The target is a rubrerythrin diiron-binding domain-containing protein from Chloroflexi bacterium RBG_16_50_9.

Target sequence: MGSNIKALATELDAIQTAMDMENKTYDFYKGQGGNATYDAERGFYETLAAEEREHHLVLLDYYEYLKDPAGWFVRKEHPSLDGG

Starting minibinder: MTREERLKRIIFEEILRMFIMYLIELLKSGEDWEEFFELYKEAKENGDFNPDKFRELVERRRR

Folding the sequences together gives this model.
């Protein structure tokens, strides 16, 4: 039971590191796209930049859950949800 | 899709990107980039990481 706290802290650190890297690589991909010679080259880098943003949001959601599962569930419950 | 499955997909996509960023220095024409970009989109959409297809493209277009 106590060892789960150490494992959680390590996992949170890894997630935080990944999110930091994705923020930095987002700017890099945008720059590479702006300097691209070929249209497909630019499209590739723009796609990578968009994917980094999406991955960051997914990781942030998981990070928030690991830190505070009860609060996370409250924030995700929406009274106006269609199929609820 | 579970949260864990989403994380596994992100990790595969990160590994795929690290690999293909290593290969892009070998692309020499707009046509190479067009084929490369299509292969990337297919791999991402299918979740199918096959580095040999990317390497084969680069080597085939080398001439």
């Amino acid at each position: 039971m106590g060892s789960n706290i150490k494992a959680l802290a390590t996992e949170l650190d890894a997630i935080q590191t990944a999110m930091d890297m994705e923020n930095k690589t987002y700017d890099f991909y945008k720059g590479q796209g702006g300097n691209a010679t070929y249209d497909a080259e630019r499209g590739f880098y723009e796609t990578l930049a968009a994917e980094e943003r999406e991955h960051h949001l997914v990781l942030l959601d998981y990070y928030e859950y690991l830190k505070d599962p009860a609060g996370w569930f409250v924030r995700k419950e929406h009274p106006s949800l269609d199929g609820g | 899709m579970t949260r864990e499955e989403r994380l596994k997909r992100i990790i595969f996509e990160e590994i795929l990107r690290m690999f293909i960023m290593y290969l892009i220095e070998l692309l020499k024409s707009g046509e190479d980039w067009e084929e490369f970009f299509e292969l990337y989109k297919e791999a991402k959409e299918n979740g199918d990481f096959n580095p040999d297809k990317f390497r084969e493209l680069v080597e085939r277009r080398r001439r």

All structures and the effect of every substitution are computed rather than measured.

## Mutant 1: G30D/F37H

Carrying G30D/F37H, the binder forms a predicted interaction that roughly matches that of the starting design, which remains the reference. In binder helix 2, G30 only grazes target Y38, whereas D30 rests against it and hydrogen-bonds to the backbone of target D39 and A40. H37 keeps the phenylalanine's contacts with target G43, F44 and T47 and adds a hydrogen bond to T47. The extra bonds bring no evident net gain.

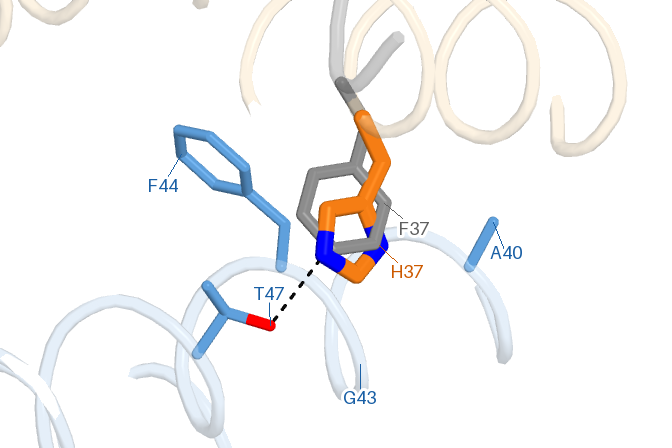
F37H, with the old side chain in gray, the new one in orange, and target A40, G43, F44 and T47 in blue. The close-ups each come from a single predicted structure, whose polar contacts are dashed; the text follows the consensus of the predictions, so the two can differ.

## Mutant 2: S29T

On this prediction, S29T would make binding much the same. Serine and threonine alike only brush target Y38 from this binder loop, so the added methyl group seems to have little to do. S29 stays.

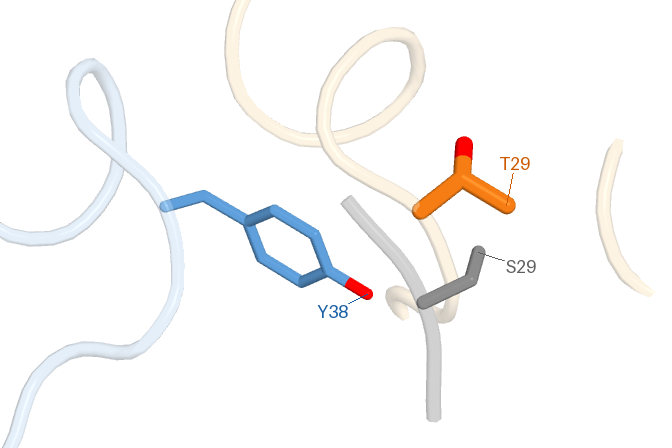
S29T beside target Y38.

## Mutant 3: L7W/F36L

Introducing L7W/F36L decreases predicted affinity, and the pair is dropped. In binder helix 1, L7 lies against target Y62, and tryptophan extends that contact to target I15 and L59. In helix 2, however, L36 lacks the phenylalanine's steady contact with target F44. That loss may outweigh the tryptophan's wider reach, though neither substitution is tested alone.

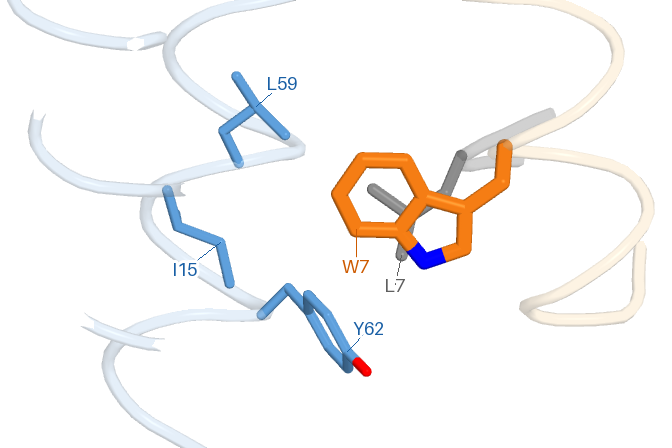
L7W with target I15, L59 and Y62.

## Mutant 4: F36R

With F36R, the modelled interaction is far weaker than that of the reference, so F36 stays. The mutant cannot be placed reliably on the target, leaving its contacts unknown. A charged, flexible arginine is probably a poor replacement for a nonpolar ring lying against target F44.

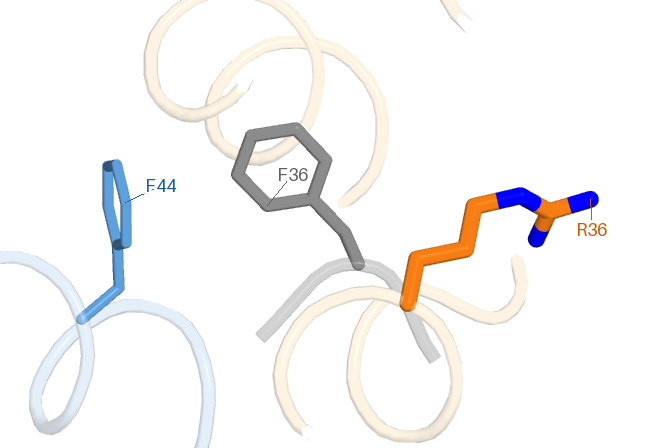
F36R overlaid on the reference pose, beside target F44.

## Mutant 5: R3V/G30I

R3V/G30I is predicted to weaken binding and is set aside. In the reference, R3 in helix 1 lies against target Y62 and Y65, and G30 skims target Y38. The mutant's placement is uncertain. Valine may be too short to reach the tyrosines, or the branched isoleucine may fit badly at the start of helix 2.

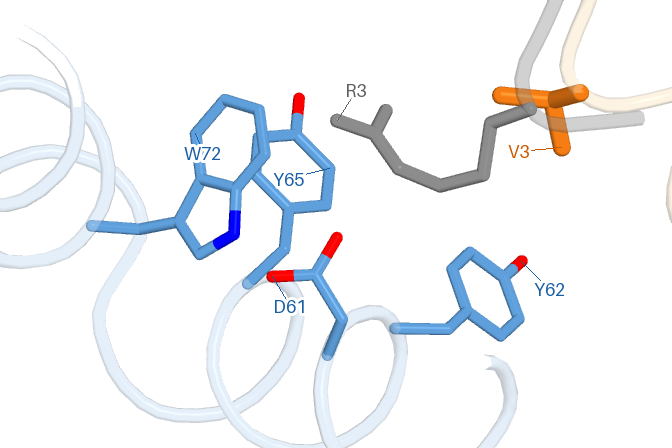
R3V with target D61, Y62, Y65 and W72.

## Mutant 6: K44I

Introducing K44I sharply decreases computed affinity, so the lysine is retained. K44, in binder helix 2, lies along target E51 and forms a salt bridge with it. Isoleucine cannot supply that charge pairing, a plausible cause of the loss, although there is no dependable model of the mutant complex.

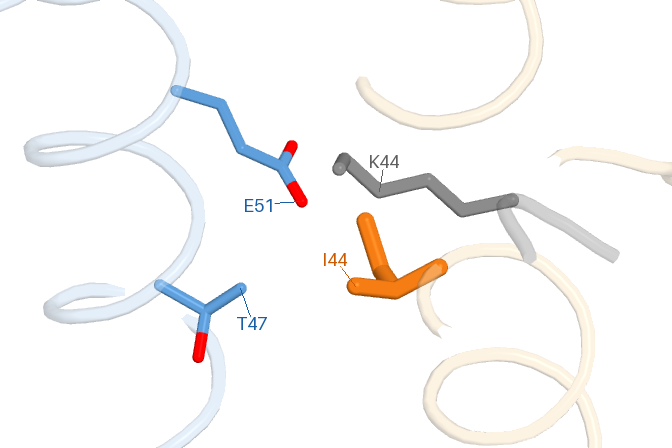
K44I overlaid on the reference pose, with target T47 and E51.

## Mutant 7: G30W

Carrying G30W, the binder is expected to interact more weakly than the reference, which stands. Glycine makes only marginal contact with target Y38, and the mutant has no well-defined binding position. The large indole may be difficult to accommodate there.

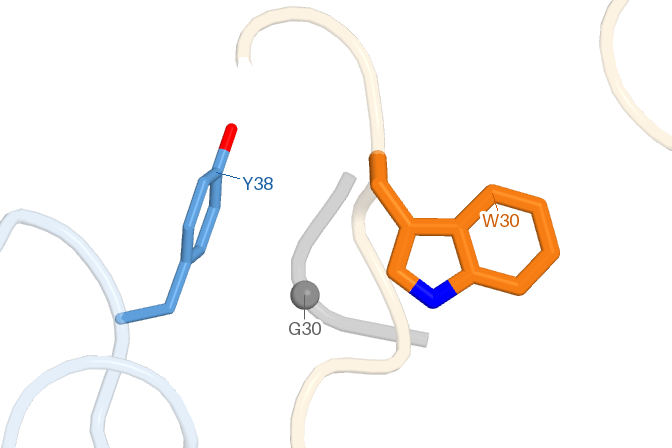
G30W overlaid on the reference pose, beside target Y38.

## Mutant 8: I10V/G47M

On this prediction, I10V/G47M would make binding stronger, and the mutant becomes the reference. V10 in helix 1 meets target H55 and V58 just as isoleucine does, while loop position 47 has no consistent target contact as either glycine or methionine.

Nearby, binder L7 gains contact with target V58, binder E13 meets target E51, and binder E14 hydrogen-bonds to target H55. Binder R17 loses its hydrogen bond to that histidine, and binder M21 leaves target Y29. The smaller valine may let helix 1 settle differently, but neither substitution can be credited alone.

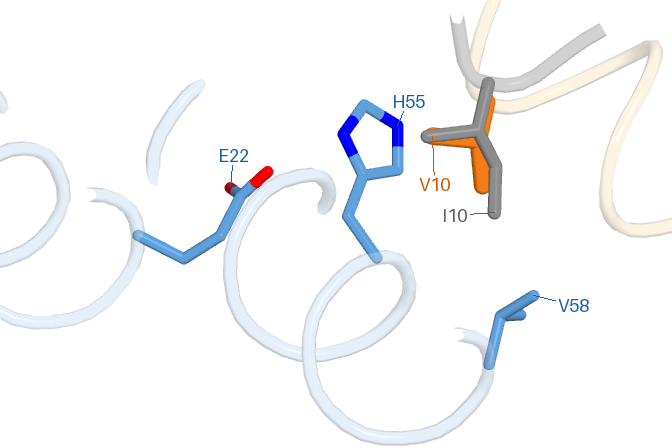
I10V with target E22, H55 and V58.

## Mutant 9: E14T/R17Q

Introducing E14T/R17Q into helix 1 leaves predicted affinity about unchanged, and the reference is kept. T14 removes a negative charge near target E22 and E52 but gives up the hydrogen bond to target H55. Q17 trades the arginine's salt bridges with target E51 and E52 for hydrogen bonds to both and to target Y29. Reduced repulsion and reduced attraction may cancel.

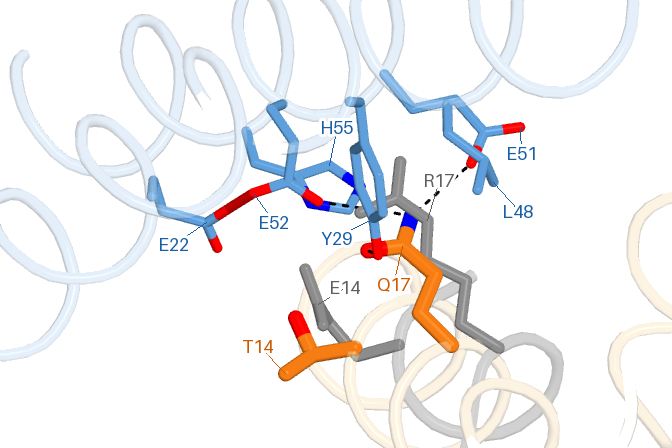
E14T/R17Q with target E22, Y29, L48, E51, E52 and H55.

## Mutant 10: E14T/F36I

With E14T/F36I, the computed interaction is far weaker than that of the reference, and the pair is discarded. T14 again makes only glancing contact with target H55, and I36 scarcely reaches target F44. Because E14T is tolerated alongside R17Q, losing the ring at position 36 is the likelier cause.

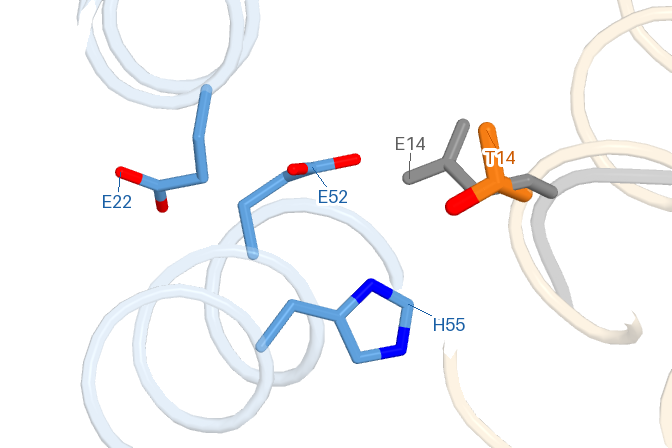
E14T with target E22, E52 and H55.

## Mutant 11: E34A

E34A is expected to make little difference to binding and is not carried forward. Shortening this helix 2 side chain loosens its contact with target A40, while binder W33 picks up target Y45. The glutamate appears dispensable.

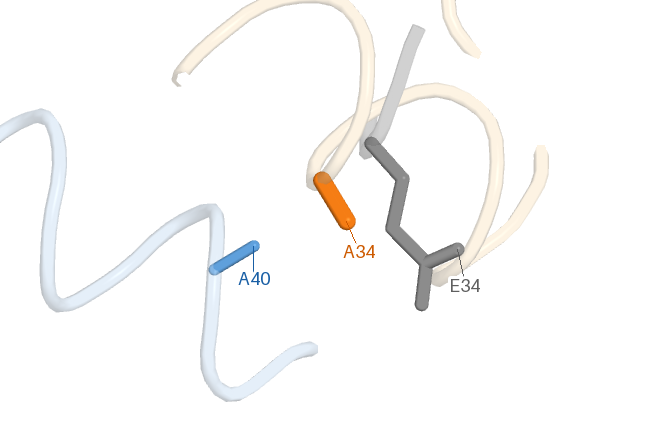
E34A beside target A40.

## Mutant 12: R3L

Introducing R3L increases predicted affinity, making this mutant the reference. By now, R3 lies against target Y62, Y65 and W72 and forms a salt bridge with target D61. Leucine loses the salt bridge but contacts all four residues. This largely aromatic patch seems to prefer a nonpolar side chain with enough reach. The shorter valine may lack that reach, although its result is entangled with G30I.

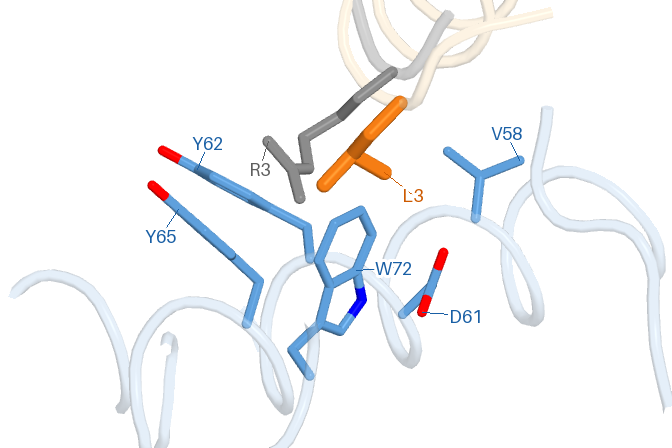
R3L with target V58, D61, Y62, Y65 and W72.

## Mutant 13: S29Y/F36L

Carrying S29Y/F36L, the binder forms a far weaker modelled interaction than the reference, and neither substitution is kept. The new loop tyrosine finds no stable partner, binder K28 loses its backbone hydrogen bond to target Y38, and binder L3 loses contact with target D61. L36 does still meet target F44 here. Leucine may be an inadequate stand-in for the ring even when it makes contact, or the tyrosine may disturb the loop.

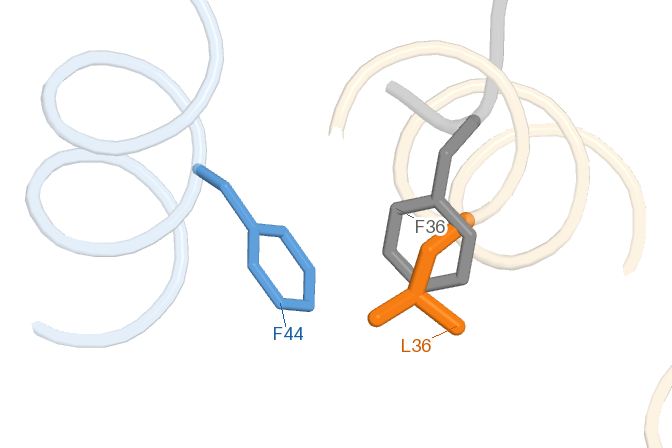
F36L beside target F44.

## Mutant 14: G30N/F37H

On this prediction, G30N/F37H would strengthen binding, and both substitutions enter the reference. Where glycine only grazes target Y38, N30 sits against target Y38 and A40 and hydrogen-bonds to the backbone of D39 and A40. H37 again preserves the ring's contacts and adds a hydrogen bond to target T47. In helix 1, R17 gains a hydrogen bond to target Y29, and M21 meets target F44 and L48 as binder I20 leaves F44.

G30D/F37H makes similar bonds without a gain. Neutral asparagine may suit the neighborhood of acidic target D39 and E41 better than aspartate, but the two mutants also differ at binder positions 3, 10 and 47.

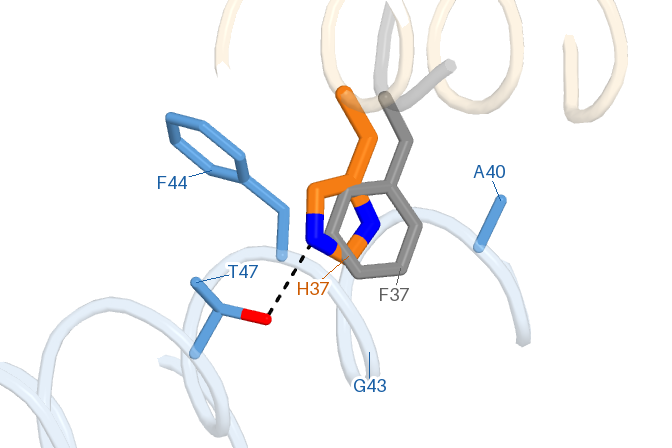
F37H with target A40, G43, F44 and T47.

## Mutant 15: R6W/E14D

Introducing R6W/E14D into helix 1 lowers computed affinity, so the reference stands. W6 keeps contact with target V58 and adds H55, but forfeits the salt bridge with target D61. The shorter D14 loses its hold on target H55 while remaining near the like charge of target E52. Binder L3 also loses target D61, Y65 and W72, suggesting that the pair unsettles the start of the helix.

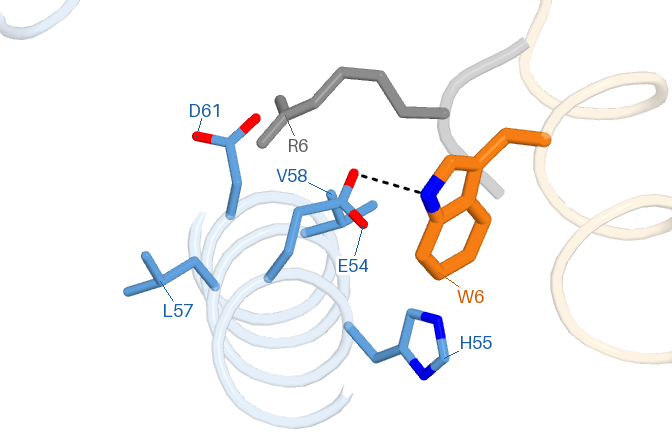
R6W with target E54, H55, L57, V58 and D61.

## Mutant 16: R6K/E13T

With R6K/E13T, the predicted interaction roughly matches that of the reference, which is retained. In helix 1, K6 still meets target V58 but has neither the salt bridge with target D61 nor the close approach to positively charged target K76. T13 touches target H55 without the former hydrogen bond and removes a negative charge beside target E51. Each substitution sheds both an attraction and a repulsion, which may explain the even result.

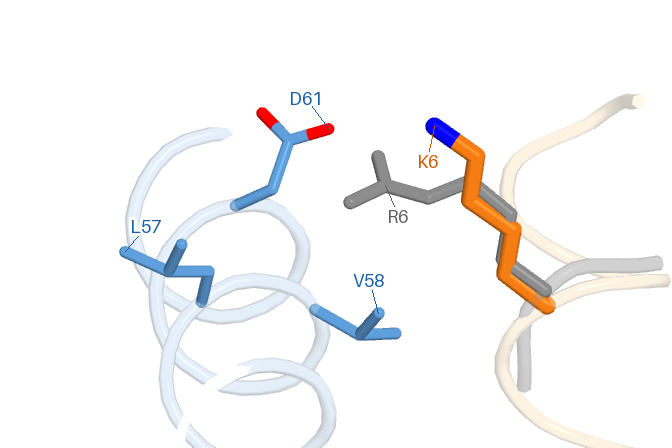
R6K with target L57, V58 and D61.

## The resulting design

The best design is mutant 14, which carries R3L/I10V/G30N/F37H/G47M. It is predicted to bind far better than the starting design, with a confidently modelled interface.

Final sequence: MTLEERLKRVIFEEILRMFIMYLIELLKSNEDWEEFHELYKEAKENMDFNPDKFRELVERRRR

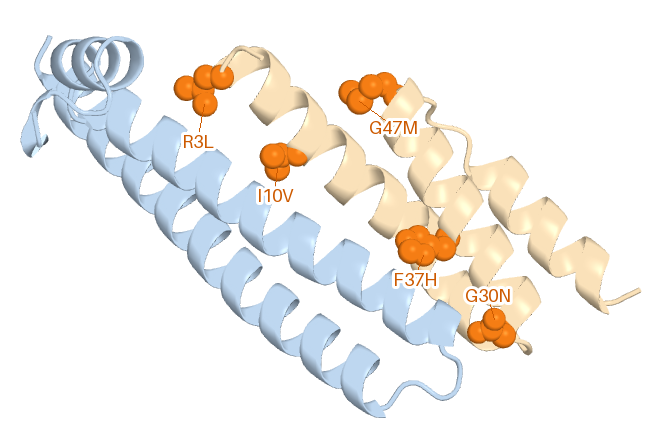
The final complex, with the target in pale blue, the binder in pale orange and the side chains that differ from the start as orange spheres.

## What the predictions favor

On binder helix 2, the predictions favor phenylalanine at position 36 against target F44 and lysine at 44 against target E51. Every mutant replacing either fares worse, usually by a wide margin. Asparagine at 30 and histidine at 37 are favored as a pair, adding hydrogen bonds to the target's D39–A40 backbone and T47. Binder W33 and Y40 also lie against target F44, though neither is varied.

On helix 1, they favor leucine at position 3 against target Y62, Y65 and W72. Valine at 10, facing target H55 and V58, is supported only together with M47 in the binder loop. Binder positions 6, 13, 14 and 17 face a mostly acidic surface and tolerate the polar pairs R6K/E13T and E14T/R17Q.

The predictions argue against losing the ring at binder position 36, removing the positive charge at 44, placing bulky nonpolar residues at 30, or combining tryptophan at 6 with aspartate at 14.